Binder design against 5-carboxymethyl-2-hydroxymuconate isomerase

The target is 5-carboxymethyl-2-hydroxymuconate isomerase from Actinomycetota.

Target sequence: MPHVIIEYSANVADHHDIDALVGVVHNAVVTNGIGPHGGVRTRAIVRNHYRVGDADPANAMIAVVARLGPGRDAQTKKVFIDEILDAAEAHTMGESDALDIAWSLEVQEIDAEFRVNRNHVATAMRDRGEH

Starting minibinder sequence: SKKEKENARELRRIKRFLELIERAIISMFYKLLINRSIEEAEEILKEEFDELVSGFLKRIKNEKNKEYFEKEAEKIAEKLKELIEEYRKENS

This is the structural model for those sequences.
Amino acid sequence: MPHVIIEYSANVADHHDIDALVGVVHNAVVTNGIGPHGGVRTRAIVRNHYRVGDADPANAMIAVVARLGPGRDAQTKKVFIDEILDAAEAHTMGESDALDIAWSLEVQEIDAEFRVNRNHVATAMRDRGEH
Amino acid sequence: SKKEKENARELRRIKRFLELIERAIISMFYKLLINRSIEEAEEILKEEFDELVSGFLKRIKNEKNKEYFEKEAEKIAEKLKELIEEYRKENS
């Protein structure tokens, strides 16, 4: 169940395709394999009120949070972080050079006792022969 | 000058991009092999590498920087080829 949330400063959308960014991040998470394909849920949220560094108009932020179940070791999480950020950064660099982007990704582990996952998407994918 | 600053920033972006794609492609190769043949993994990697390189190349404005990028991207392509061949020899 990786929940992947892409938070970005509004100026990113002036130079970058947000839907494409969601796709690139989603595919990188799936390729990494930290969780099942049908459990990966990737989305983006814009921040219309932001200040990055010295507030130069070219300063932007893209902050990614991946919420995971517990139990993975440090190396697994570190590799995951690097692989997702590398893919996302490389993609955006090919689209535009207008912004200086402050990138981050952090893993947040979810308490297994206080979550519920009723995933009808995974069931439907399996019924279609997808995995 | 403004142009010199722009060319220097462009070169920094090129070096960053090359670092990113080299790491990403190597990592992706091993991940793809978990559920795929060497041949299938190689095909996917070539397509991803070529797409990334061609997309970024379009953004480079300075001719010296473009020549640098092309030469370094070729070196990465050769490293990837060598990595795949080494893996094939050790796992055939």
């Amino acid at each position: 169940m990786p929940h992947v949330i892409i938070e970005y400063s509004a100026n990113v959308a002036d130079h970058h395709d947000i839907d494409a960014l969601v796709g690139v991040v989603h595919n990188a998470v799936v390729t990494n394999g930290i969780g099942p394909h049908g459990g990966v849920r990737t989305r983006a949220i814009v921040r219309n009120h932001y200040r990055v560094g010295d507030a130069d108009p070219a300063n932007a932020m893209i902050a990614v949070v991946a919420r995971l179940g517990p139990g993975r070791d440090a190396q697994t999480k570190k590799v995951f972080i690097d692989e997702i950020l590398d893919a996302a950064e490389a993609h955006t660099m090919g689209e535009s050079d207008a912004l200086d982007i402050a990138w981050s990704l952090e893993v947040q582990e979810i308490d297994a006792e206080f979550r519920v996952n009723r995933n009808h998407v995974a069931t439907a994918m399996r019924d279609r022969g997808e995995h | 000058s403004k142009k010199e600053k722009e060319n220097a920033r462009e070169l920094r972006r090129i070096k960053r991009f090359l670092e990113l794609i080299e790491r990403a492609i190597i990592s992706m190769f091993y991940k793809l092999l978990i559920n795929r043949s060497i041949e299938e993994a190689e095909e996917i990697l070539k397509e991803e590498f070529d797409e990334l390189v061609s997309g970024f190349l379009k953004r480079i404005k300075n001719e010296k920087n473009k020549e640098y990028f092309e030469k370094e991207a070729e070196k990465i392509a050769e490293k990837l080829k060598e990595l795949i061949e080494e893996y094939r020899k050790e796992n055939s």

Every structure and binding outcome here is predicted by computation, not measured.

1. Is there any binding benefit from K31N+G55S? In the starting binder, Lys31 rests against target Asn32, and Gly55 just grazes target Gly94. Result: Yes, a predicted benefit, and this variant becomes the baseline. Asn31 meets target Thr31 and hydrogen-bonds to target Glu83, which loses its bond to binder Ser27. Ser55 bonds to the target's Gly94 backbone, and binder Leu52 settles against target Ala90. Either new hydrogen bond could contribute.

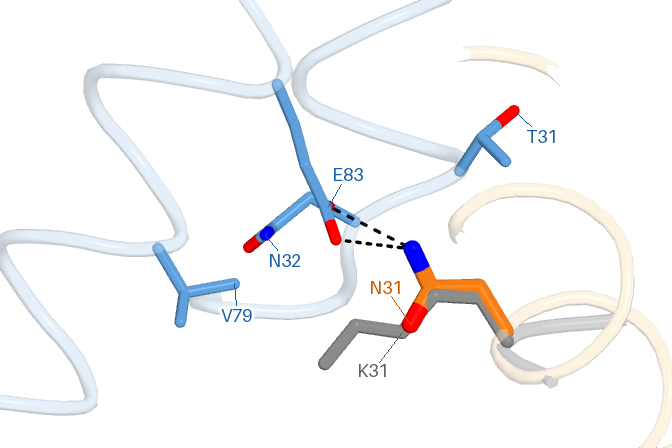
K31N near target Thr31, Asn32 and Glu83, with the old side chain gray, the new one orange and target residues blue. Each close-up shows one of several predicted models, with close polar atoms joined by dashes; the text goes by what most predictions agree on, which may be fewer bonds.

2. Would dropping L20H+S55E mean missing a better binder? Leu20, on the binder's first helix, lies against target Asp86, Glu89 and Ala90; Ser55, on the second, bonds to target Gly94. Result: No, drop it; predicted binding declines sharply. No reliable bound arrangement emerges. Histidine may fit leucine's space poorly, or glutamate may be unwelcome beside an acidic stretch of the target.

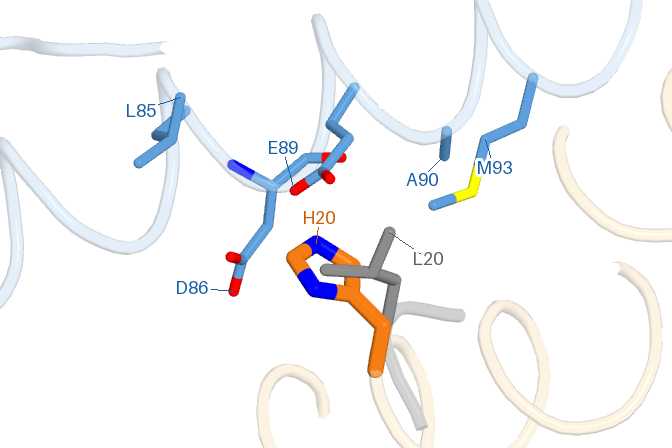
L20H beside target Asp86, Glu89 and Ala90.

3. Is the R13K+L45V variant a better binder than the baseline? Binder Arg13 hydrogen-bonds to the backbone of target Met93 and Ser96 and leans on Met93 and Asp97. Binder Leu45 has no lasting target contact. Result: No, it is predicted to be far poorer. Lys13 bonds instead to the backbone of target Asp97 and Leu99, and binder Leu52 leaves target Ala90. Lysine's single amino group probably cannot reproduce the bridge made by arginine's broad guanidinium group.

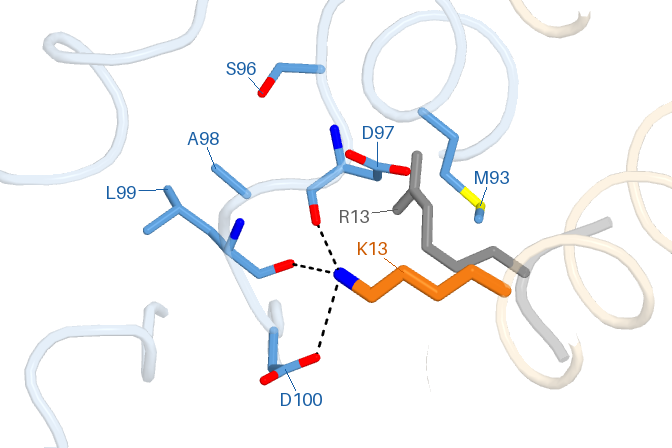
R13K among target Met93, Ser96, Asp97 and Leu99.

4. Would you expect R13Q+R23Y to help the binder engage the target? Arg13 bridges target Met93 and Ser96, while Arg23 forms a salt bridge with target Asp86. Result: No, it is expected to hinder engagement severely. The binder cannot be placed with confidence. Losing two positive charges that face an acidic surface is a plausible cause.

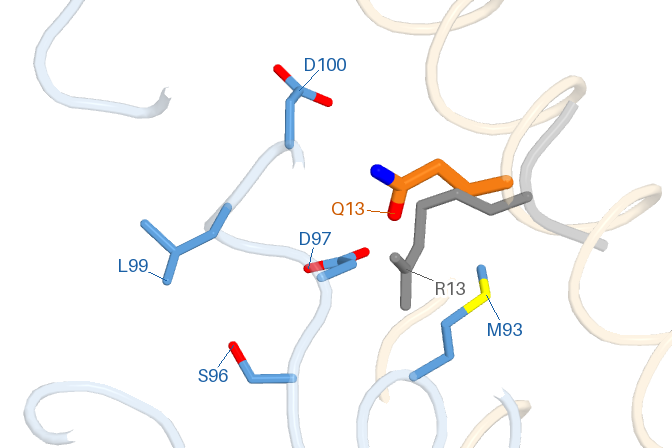
R13Q near target Met93, Ser96 and Asp97.

5. Does L20N+R59Q bring any binding benefit? Leu20 covers target Asp86, Glu89 and Ala90, and Arg59, on the binder's second helix, lies along target Gly94 and Glu95. Result: None; it is a predicted liability. Asn20 hydrogen-bonds to target Glu89, and Gln59 to the backbone of target Met93, Gly94 and Asp97, but the binder loses its Leu52 contact and Ser55 bond. The added polar contacts may not repay the loss of leucine's nonpolar packing.

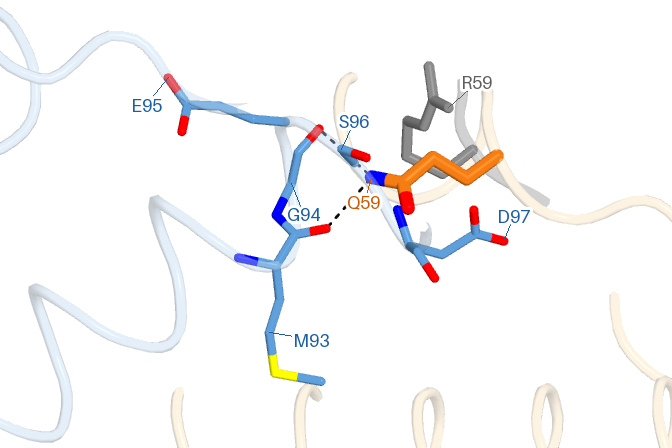
R59Q beside the target stretch from Met93 to Asp97.

6. If N31F+L52S is left out, is a better binder missed? Asn31 touches target Thr31 and bonds to target Glu83, while Leu52 sits against target Ala90. Result: No, leave it out; modelled binding falls steeply. With no dependable structure, the reason is uncertain: phenylalanine cannot supply asparagine's hydrogen bond, and serine offers little of leucine's nonpolar surface.

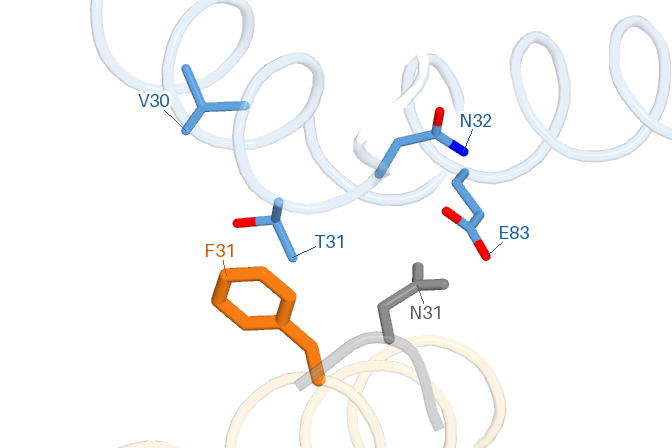
N31F near target Thr31, Asn32 and Glu83.

7. Does K5R+R13K make a better binder than the baseline? Binder Lys5 makes no consistent target contact, and Arg13 holds the target backbone at Met93 and Ser96. Result: No, a much poorer one is predicted. Lys13 bonds to the backbone of target Asp97 and Leu99 and forms a salt bridge with target Asp100, while binder Leu52 loses its contact. Even a new charge pair seems unable to replace arginine's bonds.

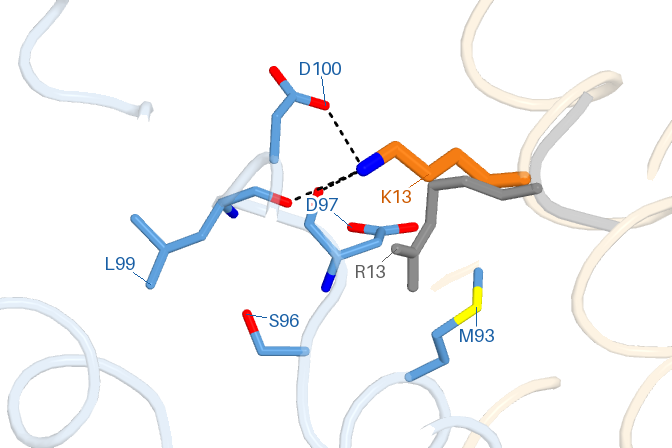
R13K with target Met93, Asp97, Leu99 and Asp100.

8. Should R13F+N31R help engagement? Arg13 bonds to target Met93 and Ser96; farther along the same helix, Asn31 meets target Thr31 and Glu83. Result: No, it is predicted to hinder engagement greatly. Phe13 still touches target Met93 and Asp97 but makes no hydrogen bonds. Arg31 gains a salt bridge to target Glu83 and a bond to the target's Asn32 backbone, while binder Leu52 loses its contact. The losses likely outweigh these gains.

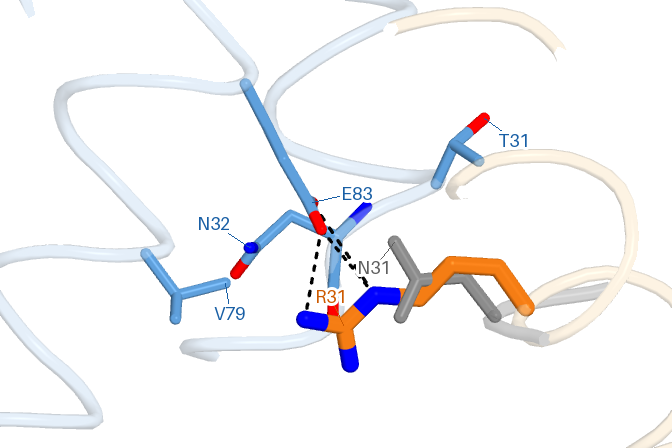
N31R beside target Thr31, Asn32 and Glu83.

9. Is any binding gained from L32H+R59N? Leu32 only brushes target Thr31, and Arg59 rests on target Gly94 and Glu95. Result: No predicted benefit and no harm, so the baseline stays. His32 has no stable contact, and Asn59 hydrogen-bonds to the backbone of target Met93 and Gly94. Binder Glu10 comes close to the similarly charged target Asp97, perhaps offsetting those bonds. Neither original side chain appears essential.

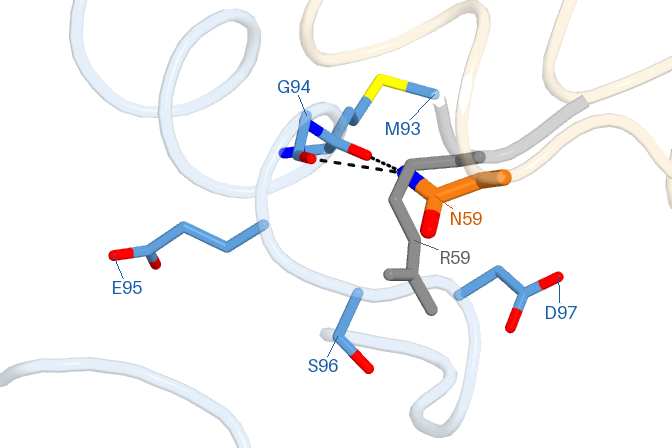
R59N near target Met93, Gly94 and Glu95.

10. Would setting aside L20H+R23H mean overlooking a better binder? Leu20 contacts target Asp86, Glu89 and Ala90, and Arg23, a helical turn away, pairs with that same aspartate. Result: No, set it aside; computed binding is far weaker. No trustworthy complex forms. Histidine is polar and mostly uncharged, so it probably replaces neither leucine's packing nor arginine's charge.

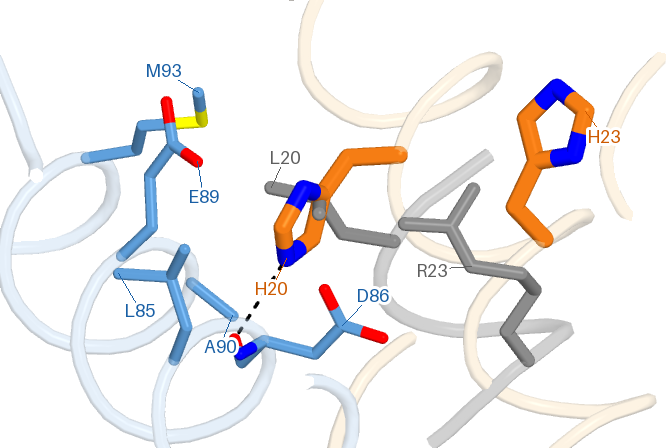
L20H+R23H facing target Asp86, Glu89 and Ala90.

11. Is R13K+S27H an improvement on the baseline? Arg13 links the backbone of target Met93 and Ser96, and Ser27 touches target Glu83. Result: No, it is modelled as a far poorer binder. His27 keeps serine's contact, while Lys13 shifts its bonds to target Asp97, Leu99 and Asp100, and binder Leu52 parts from target Ala90. This recurring shift makes lysine the likelier cause.

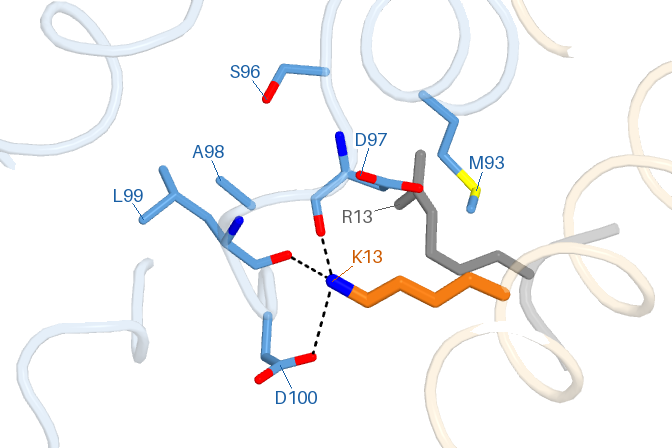
R13K alongside target Met93 and the loop from Ser96 to Leu99.

12. Would you expect R16P+F17H to aid engagement? Arg16 forms a salt bridge with target Glu89 and touches target Met93; Phe17 nestles against target Ala90 and Met93. Result: No, engagement is expected to suffer badly. The binder's placement is uncertain. Proline removes the charge and may distort the first helix, while histidine probably weakens the nonpolar cover over target Met93.

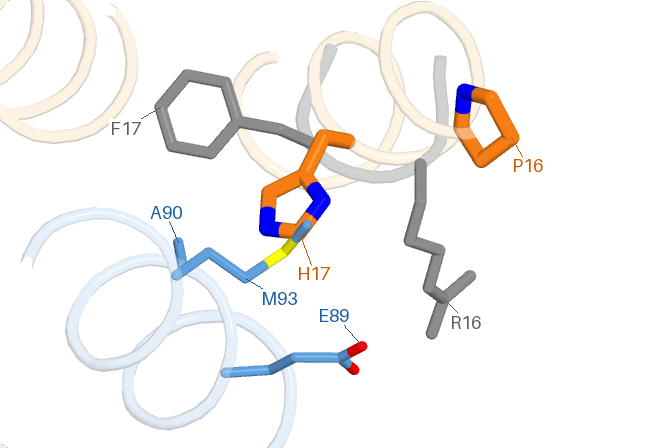
R16P+F17H, overlaid on the baseline's pose, with target Glu89, Ala90 and Met93.

13. Does binding benefit from R23E+L32G? Arg23 pairs with target Asp86, and Leu32 scarcely reaches target Thr31. Result: No, it is a large predicted liability. No convincing binding mode appears. Glutamate would be expected to repel target Asp86, and flexible glycine may also loosen the binder's helix.

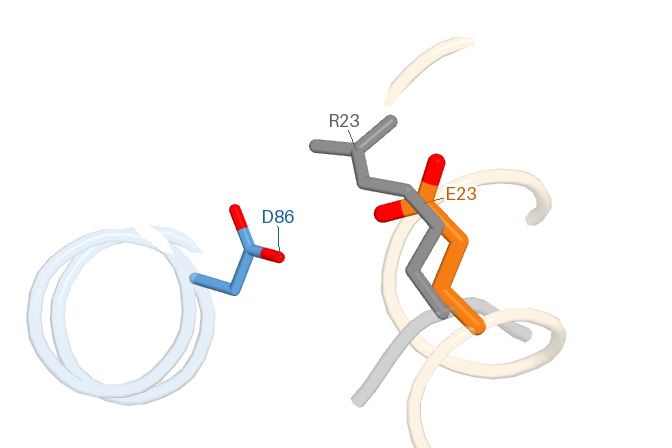
R23E opposite target Asp86.

14. Would discarding L20F+L32R cost a better binder? Leu20 fits against target Asp86, Glu89 and Ala90, while Leu32 skims target Thr31. Result: No, discard it; predicted binding drops heavily. There is no reliable complex to inspect. Phenylalanine is nonpolar too, so size and shape may matter at binder position 20, although Arg32 could share the blame.

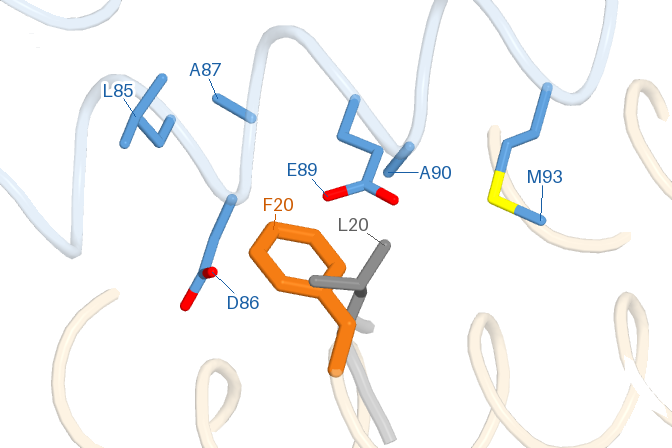
L20F, overlaid on the baseline's pose, with target Asp86, Glu89 and Ala90.

15. Does the R13K+E51S variant bind better than the baseline? Arg13 bonds to target Met93 and Ser96, and binder Glu51 has no regular partner on the target. Result: No, it is predicted to bind much more poorly. Lys13 again bonds to target Asp97, Leu99 and Asp100, and binder Phe17 and Leu52 both lose target Ala90. The altered bonding may unsettle the neighbouring nonpolar patch.

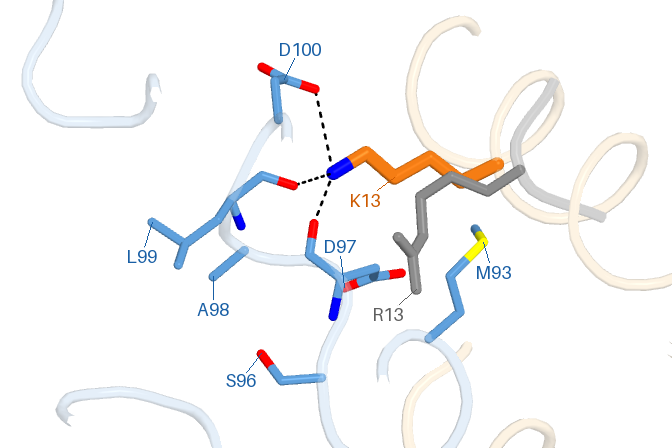
R13K near target Met93, Ser96, Asp97 and Asp100.

16. Is L57E+R59L likely to help the binder engage? Binder Leu57 makes no persistent target contact, and Arg59 lies across target Gly94 and Glu95. Result: Yes, it is predicted to help greatly, and this variant becomes the baseline. Leu59 spans target Gly94, Glu95 and Ser96, and binder Ser55 now rests on target Gly94 without a hydrogen bond. Leucine may fit this stretch more snugly than arginine, glutamine or asparagine. Glu57 stays off the interface, but an indirect contribution cannot be excluded.

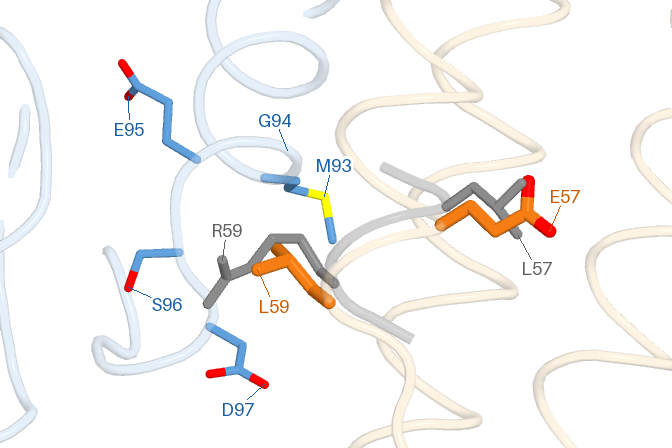
L57E+R59L with target Gly94, Glu95 and Ser96.

17. Is there a binding benefit from N7D+R13K? Binder Asn7 has no sustained target contact, and Arg13 still bridges target Met93 and Ser96. Result: None; it is a predicted liability. Lys13 touches target Met93 and Asp97 but bonds only to the latter's backbone, and binder Arg9 loses its bond to target Leu99. The missing arginine bridge is again the likely reason.

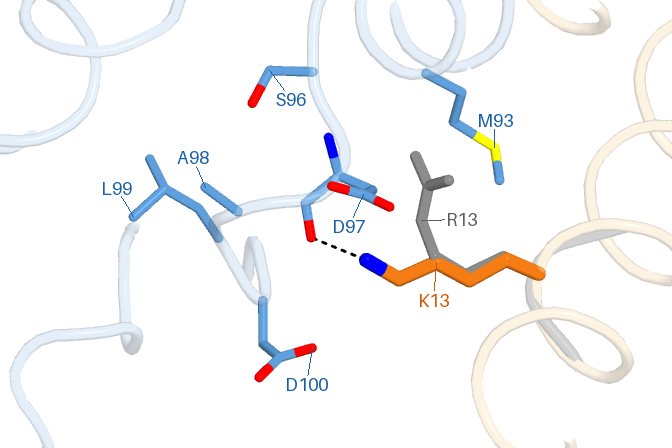
R13K beside target Met93, Asp97 and Leu99.

The best predicted design is variant 16, which carries K31N+G55S+L57E+R59L. Its interface is confidently modelled, and it is predicted to bind far better than the starting design.

Final sequence: SKKEKENARELRRIKRFLELIERAIISMFYNLLINRSIEEAEEILKEEFDELVSSFEKLIKNEKNKEYFEKEAEKIAEKLKELIEEYRKENS

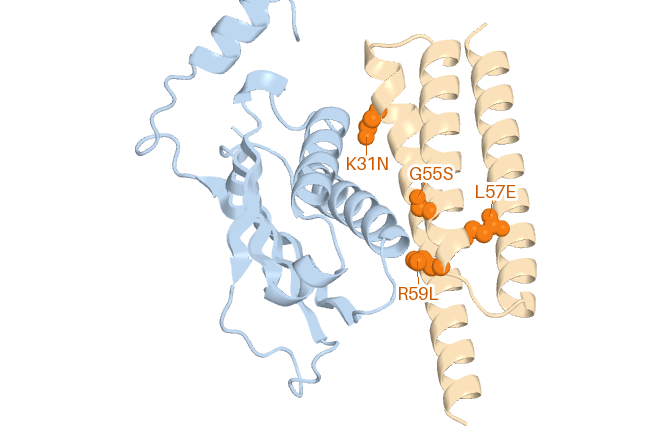
The whole final complex, with the target pale blue, the binder pale orange and side chains that differ from the start as orange spheres.

Against this target, the predictions favor a first helix that sets arginines around a nonpolar centre. Binder Arg9, Arg16 and Arg23 pair with target Asp100, Glu89 and Asp86 respectively, and binder Arg13 bonds to the backbone of target Met93 and Ser96. Binder Phe17 and Leu20, joined by Leu52 and Phe56 from the second helix, cover the target around Ala90 and Met93. At the edges, the favored binder has polar Asn31 by target Glu83, small Ser55 by target Gly94 and nonpolar Leu59 along target Gly94 to Ser96.

Because every change comes paired with another, single-residue lessons remain inferences. The best supported is to keep binder Arg13, since even lysine accompanies weaker predicted binding each time. The predictions also argue against polar or aromatic replacements for binder Leu20, against losing the charge of binder Arg23, and, more tentatively, against proline or glycine in the first helix.